Student: The target is the G5 domain-containing protein from Streptococcus suis.

Target sequence: GDQTTEVITTAKVDRIVRVGTKLAAAQSADLAEAVITEKEIPFDTLYQDDPTLPVGQESEQVAGVTGKINVISIGDQTTEVVTTAKVDRIVRVGTKLAAAQSADLAEAVITEKEIPFDTLYQDDPTLPVGQEFEQVAGVTGKTNVISIGA

Starting minibinder: RRRLSPKSLEEIKGIIRLAMEGFEEARERFERAGDNELAREQVRDMRNELVEQTQALREMVDDPEIEALLEELERRLLTPEQREELRRRREAQ

This is the structural model for those sequences.
Amino acid sequence: GDQTTEVITTAKVDRIVRVGTKLAAAQSADLAEAVITEKEIPFDTLYQDDPTLPVGQESEQVAGVTGKINVISIGDQTTEVVTTAKVDRIVRVGTKLAAAQSADLAEAVITEKEIPFDTLYQDDPTLPVGQEFEQVAGVTGKTNVISIGA
Amino acid sequence: RRRLSPKSLEEIKGIIRLAMEGFEEARERFERAGDNELAREQVRDMRNELVEQTQALREMVDDPEIEALLEELERRLLTPEQREELRRRREAQ
Repeated sequence: GDQTTEVITTAKVDRIVRVGTKLAAAQSADLAEAVITEKEIPFDTLYQDDPTLPVGQESEQVAGVTGKINVISIGDQTTEVVTTAKVDRIVRVGTKLAAAQSADLAEAVITEKEIPFDTLYQDDPTLPVGQEFEQVAGVTGKTNVISIGA
Repeated sequence: RRRLSPKSLEEIKGIIRLAMEGFEEARERFERAGDNELAREQVRDMRNELVEQTQALREMVDDPEIEALLEELERRLLTPEQREELRRRREAQ
């Protein structure tokens, strides 16, 4: 049952006589529960050429922010809702060359993606119940996707 | 569409509020960074994704408070024309 807290502030007690309750009970028994799981969404790092910066210099225009998504299940239906929108990191990369070097250069677009680690749990019969021990710290991996001339 | 227990109802209302705040925070970060086509693209994509997610949620839950929150979210995310188009799509279903 619902833990609705109704405070009866009146001494009056009404007499209630119920007849034919089977149909009324069918409506009240139709409440569903939501099952909610939260997941993190890693941000990507995007690289853009900046012809106003000298070659060899970089400038972070947008800092990355890890996002969050909630997976919601109600009955046999499931959907996802982003509750923290990820913000991809954007880094400007200098391409300004000395005048003699500037002709016919291709532009590059580089996308850096993080590879999240998983957490694996192993039973340890030498540890007391309720205790955990981190045997291996997680390390986020990275990959780069490079596009040139497109 | 389902009616929810009071506990689940409050959880879902909380998620909708967080989604609204999360989009606004991300949009502001992109806007503070200055003019950038990739940033504008991400804001557009975030907005579209959130709208689709909330439409899916609307199809799952039968509750007037949820409906009111989703309408408020749509007002913050969409132009009047976009809201009218969304309304027409729902009525055609």

Tutor: Structures and outcomes here are computed rather than measured, with each verdict on binding drawn from the interface of a predicted complex.

Student: What happens in the first round, with Gln42Trp in the binder's second helix?

Tutor: It is a poorer predicted binder, so the starting design remains the parent sequence. Gln42 lies against the target's Asp88 and hydrogen-bonds to both its side chain and its backbone. With tryptophan, the binder cannot be placed reliably on the target. A bulky, mostly nonpolar ring probably suits this charged spot badly.

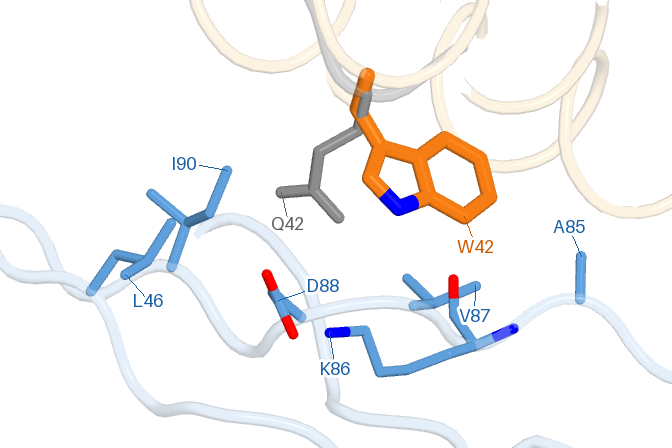
Gln42Trp near the target's Asp88, Val87 and Leu46, with the old side chain in gray, the new one in orange and target residues in blue. In every panel, a dashed line is a polar contact in that particular model; only those that persist from model to model count as bonds in the text.

Student: What about Leu18Met, in the first helix?

Tutor: That gives a predicted gain and joins the parent sequence. Leucine and methionine both rest against the target's Thr83, so the contacts offer no clear explanation. The unbranched, more flexible methionine may simply settle better on that surface.

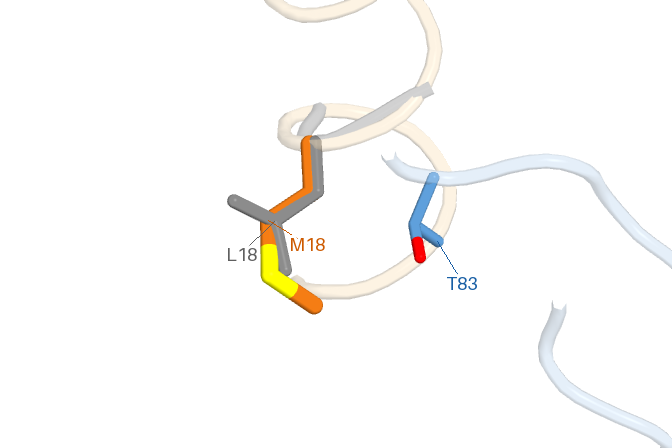
Leu18Met beside the target's Thr83.

Student: And Gln53Leu, in the second helix?

Tutor: The predicted loss is large, and the change is dropped. Gln53 lies against the target's Glu80 and Val81 and hydrogen-bonds to the backbone of Glu80 and Val82, along a strand. With leucine, the model finds no dependable binding arrangement. Its hydrocarbon side chain cannot make hydrogen bonds, so it would probably cover those backbone groups without satisfying them.

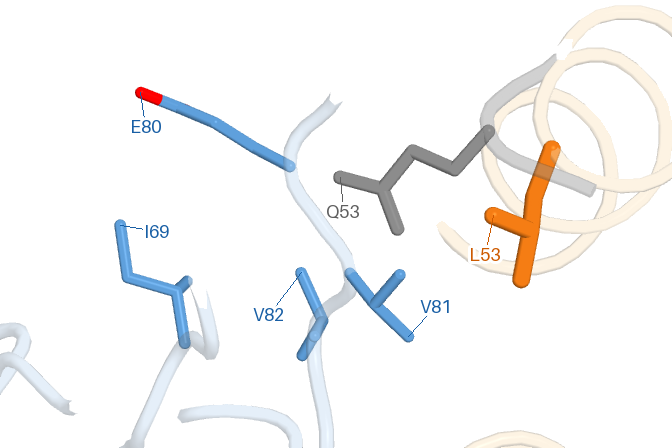
Gln53Leu with the target's Glu80, Val81 and Val82.

Student: How does Gln53Asn compare with the parent sequence?

Tutor: It is a poorer predicted binder, and glutamine stays. Asparagine still touches the target's Glu80 and bonds to its backbone, but loses the Val82 hydrogen bond and the Val81 contact. Its own backbone now bonds to the target's Thr79, and the binder's Leu57 meets the target's Ile72, without making up the difference. Asparagine has the same amide on a side chain one carbon shorter, which suggests that reach matters as well as polarity.

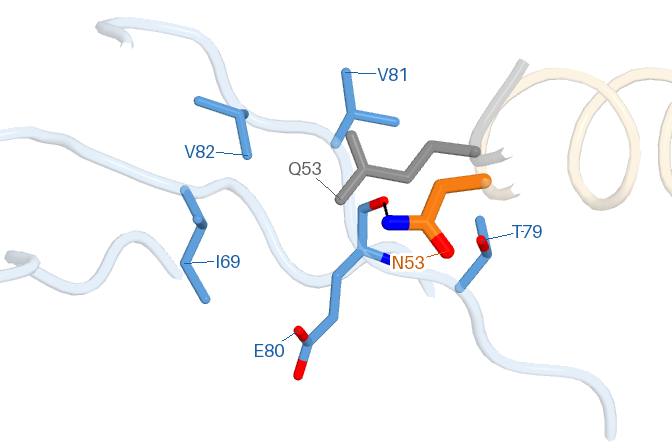
Gln53Asn alongside the target's Thr79, Glu80, Val81 and Val82.

Student: What does Gln42Lys do?

Tutor: It makes a much better predicted binder and enters the parent sequence beside Met18. Glutamine's hydrogen bonds with the target's Asp88 give way to a salt bridge. Nearby, the binder's Arg29 gains contact with the target's Val87, while the binder's Phe30 and Leu38 both reach the target's Ile90. A flexible, positive side chain seems to complement this aspartate better than a neutral amide or a rigid ring, and the added packing may contribute.

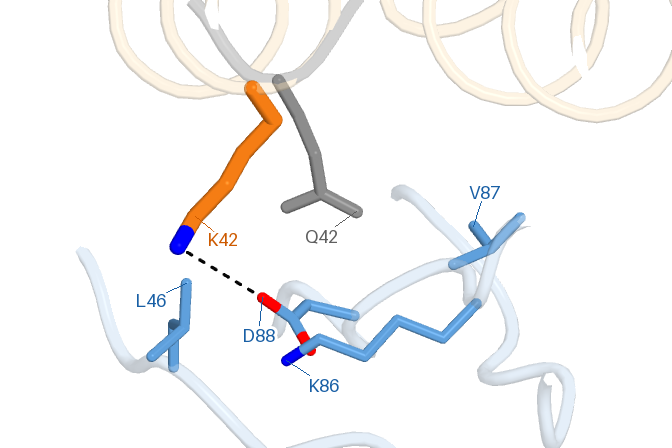
Gln42Lys with the target's Asp88, Val87 and Lys86.

Student: What comes of Phe30Tyr, in the first helix?

Tutor: The result is a predicted gain, and Tyr30 is carried forward. Phenylalanine sits on a nonpolar patch formed by the target's Val62, Val87 and Ile90. Tyrosine preserves that packing and adds a hydrogen bond to the backbone of the target's Asp88. Its hydroxyl is the likely source of the benefit, since the ring is otherwise the same.

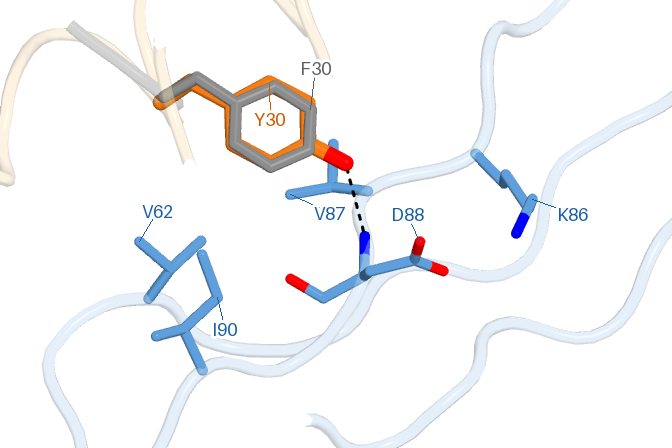
Phe30Tyr among the target's Val62, Val87, Asp88 and Ile90.

Student: Does Ala56Gly, in the second helix, make a difference?

Tutor: Predicted binding is essentially unchanged, and the parent sequence keeps alanine. Either residue only grazes the target's Thr79, so the methyl group appears to contribute little to the interface.

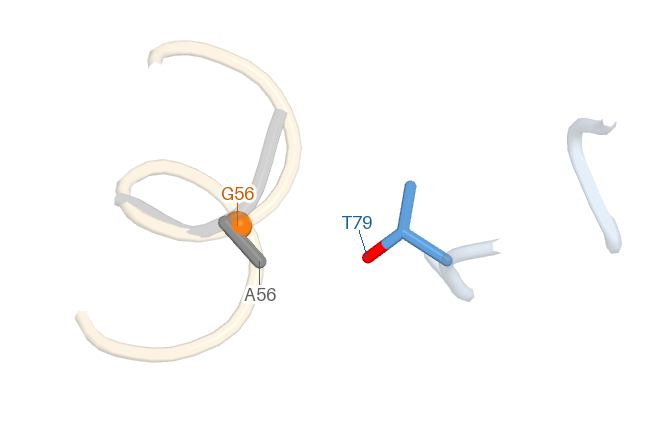
Ala56Gly near the target's Thr79.

Student: And Glu21Gln, in the first helix?

Tutor: It comes out about level in predicted binding and is not adopted. Neither residue makes a consistent contact with the target, so removing the negative charge presumably has no partner to affect.

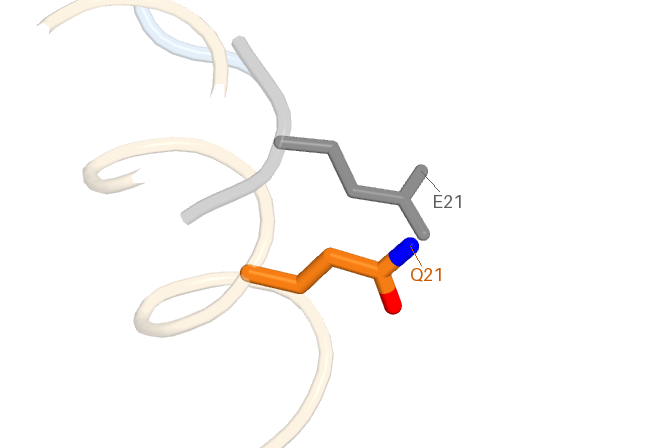
Glu21Gln, with no target residue near enough to be drawn.

Student: How does Ala33Leu fare, toward the end of that helix?

Tutor: It brings a predicted loss, so alanine stays. Ala33 touches the target's Gln61 and hydrogen-bonds to it through its own backbone. Leucine touches both Gln61 and Val62, but that bond disappears. The binder's Asn36 also loses its hydrogen bond to Gln61, and the binder's Tyr30 loses contact with Val62. The larger side chain seems to crowd a spot where a small one lets its neighbors approach closely.

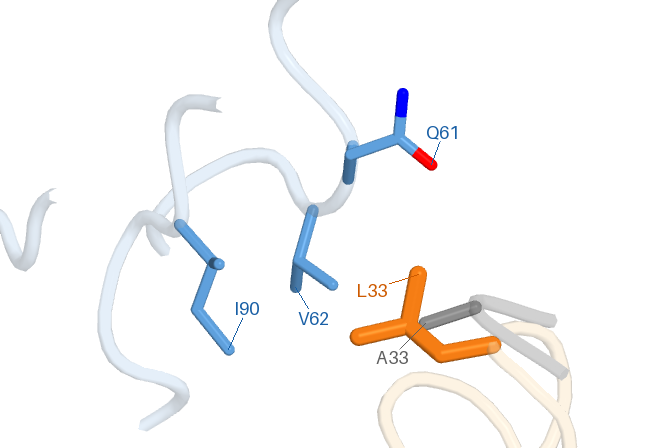
Ala33Leu beside the target's Gln61, Val62 and Ile90.

Student: What is the outcome for Tyr30Trp?

Tutor: A far poorer predicted binder results, and the parent sequence retains tyrosine. Tryptophan still covers the target's Val62, Val87 and Ile90, and it presses against Asp88, but the hydrogen bond to that residue's backbone is gone. Phenylalanine also lacks the bond and shows a milder deficit against tyrosine, so the bulk or shape of the double ring probably adds to the cost.

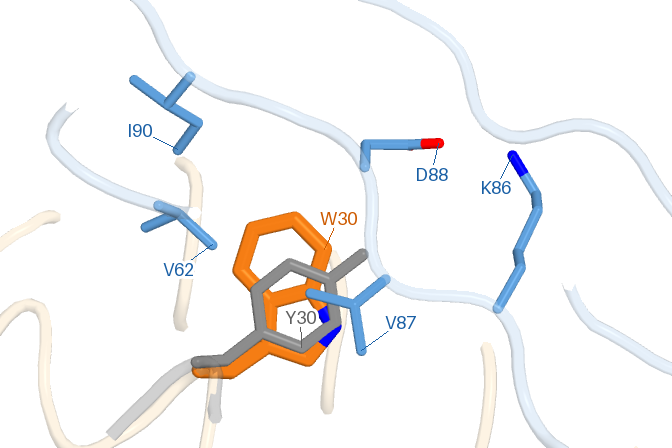
Tyr30Trp with the target's Val62, Val87, Asp88 and Ile90.

Student: What about Phe23Leu, in the first helix?

Tutor: This round yields a predicted loss, and phenylalanine is kept. Both side chains merely brush the target's Ala85, so the contacts do not account for it. The ring might help support the binder's own fold, but that is conjecture.

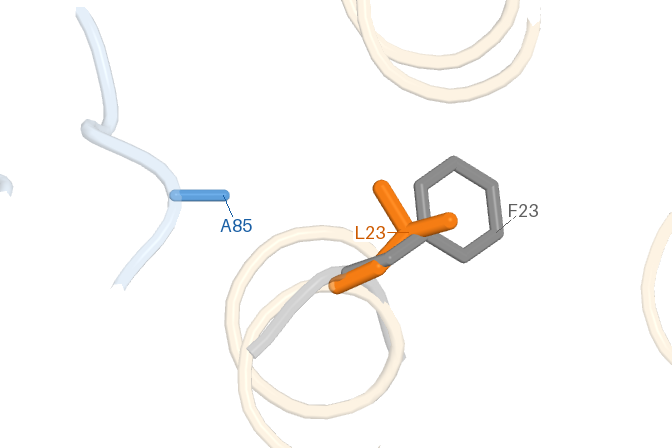
Phe23Leu near the target's Ala85.

Student: And Arg3Tyr, in the binder's opening loop?

Tutor: There is no appreciable predicted gain or loss, and arginine remains. Both residues make a backbone-to-backbone hydrogen bond with the target's Ala32. Since that bond does not use the side chain, it makes sense that such different residues are tolerated.

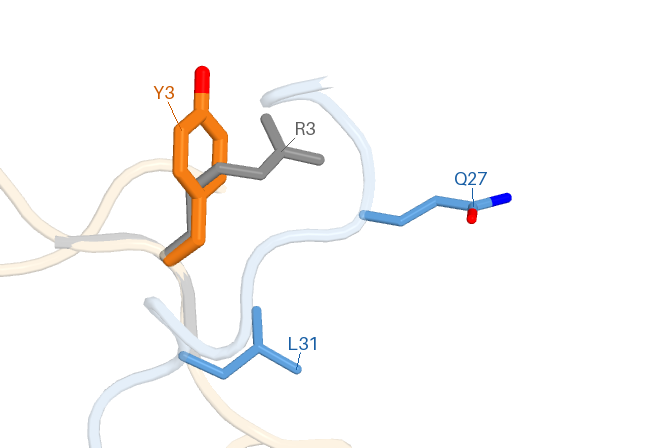
Arg3Tyr with the target's Gln27 and Leu31.

Student: How does Glu11Met do, in the first helix?

Tutor: Predicted binding stays about where it is, leaving the parent sequence as it stands. Glutamate and methionine both lean on the target's Ile36. The carbon portion of glutamate may already supply what this contact needs, so a nonpolar replacement adds little.

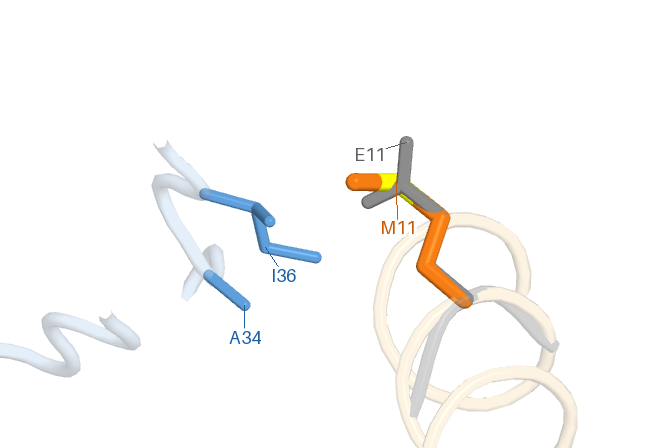
Glu11Met beside the target's Ala34 and Ile36.

Student: And Ile15Leu, a turn further along?

Tutor: The two are comparable predicted binders, and isoleucine is retained. Ile15 nestles among the target's Ile36, Asn70, Ile72, Val81 and Thr83. Leucine keeps all of these except Val81. This largely nonpolar surface appears to accept either branching pattern in a side chain of that size.

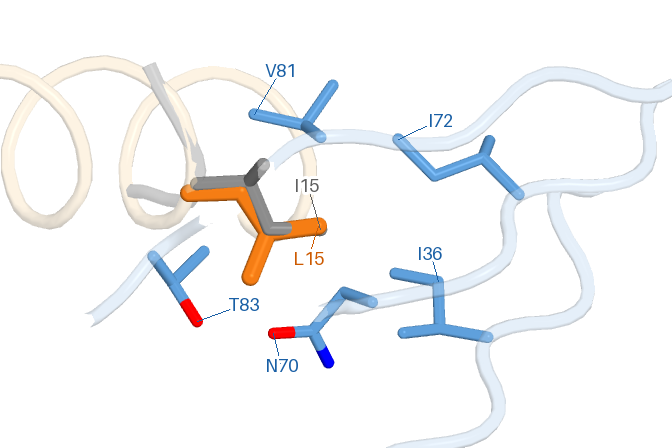
Ile15Leu among the target's Ile36, Asn70, Ile72, Val81 and Thr83.

Student: What happens with Ala26Glu, also in the first helix?

Tutor: It causes a large predicted loss and is set aside. Alanine rests on the target's Ala85, while glutamate touches both Ala85 and Val87. Elsewhere, the binder's Asn36 gains packing against the target's Gln61, its Met46 meets the target's Ala85, and its Gln53 bonds to the target's Glu80 backbone. However, the binder's Tyr30 loses the target's Ile90. The added contacts are no benefit overall, plausibly because a carboxylate is costly to shield from water against nonpolar residues, and its extra size may disturb the fit.

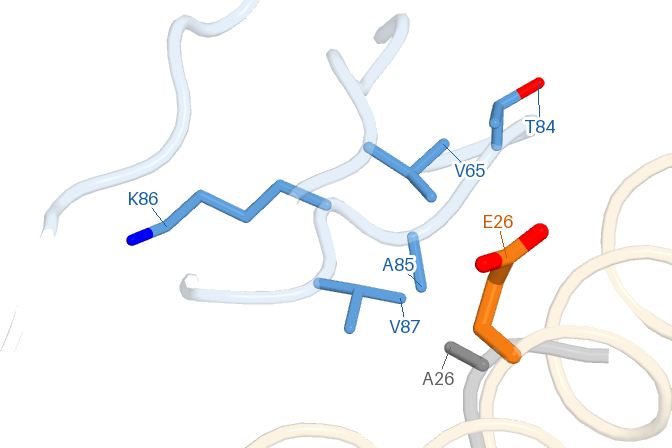
Ala26Glu near the target's Ala85, Lys86 and Val87.

Student: Which design is best overall?

Tutor: The one carrying Leu18Met+Phe30Tyr+Gln42Lys. It is a far better predicted binder than the starting design, and its interface is modelled with confidence.

Final sequence: RRRLSPKSLEEIKGIIRMAMEGFEEARERYERAGDNELAREKVRDMRNELVEQTQALREMVDDPEIEALLEELERRLLTPEQREELRRRREAQ

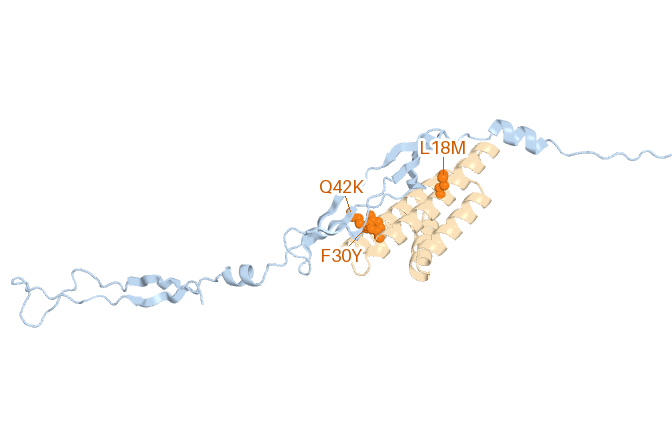
The whole final complex, with the target in pale blue, the binder in pale orange and the side chains that differ from the start as orange spheres.

Student: So what does this target want from a binder?

Tutor: Around the target's Asp88, the predictions favor a flexible positive side chain, Lys42, to pair with the carboxylate. They also favor Tyr30, which bonds to the Asp88 backbone while covering the target's Val62, Val87 and Ile90. At binder position 53, they favor glutamine, apparently polar enough and long enough to engage the target's strand from Glu80 to Val82.

Binder positions 26 and 33 do better with small alanines than with the larger residues tried. Methionine is preferred at 18, against the target's Thr83, and phenylalanine at 23, though neither preference is explained by contacts. Position 15 takes isoleucine or leucine, and positions 3, 11, 21 and 56 tolerate the changes tried without a predicted gain.

The modelled interface also draws on binder residues that are never varied here: Ser5 and Ser8 hydrogen-bond to the target's Glu33, Leu38 lies against its Leu46, Gln48 and Ile90, and Met60 covers its Ile74 and Gln77 to Thr79.

The predictions argue against tryptophan at binder positions 30 or 42, leucine or asparagine at 53, leucine at 23 or 33, and glutamate at 26. Overall, they favor side chains that match the local charge and space while preserving hydrogen bonds to the target's backbone.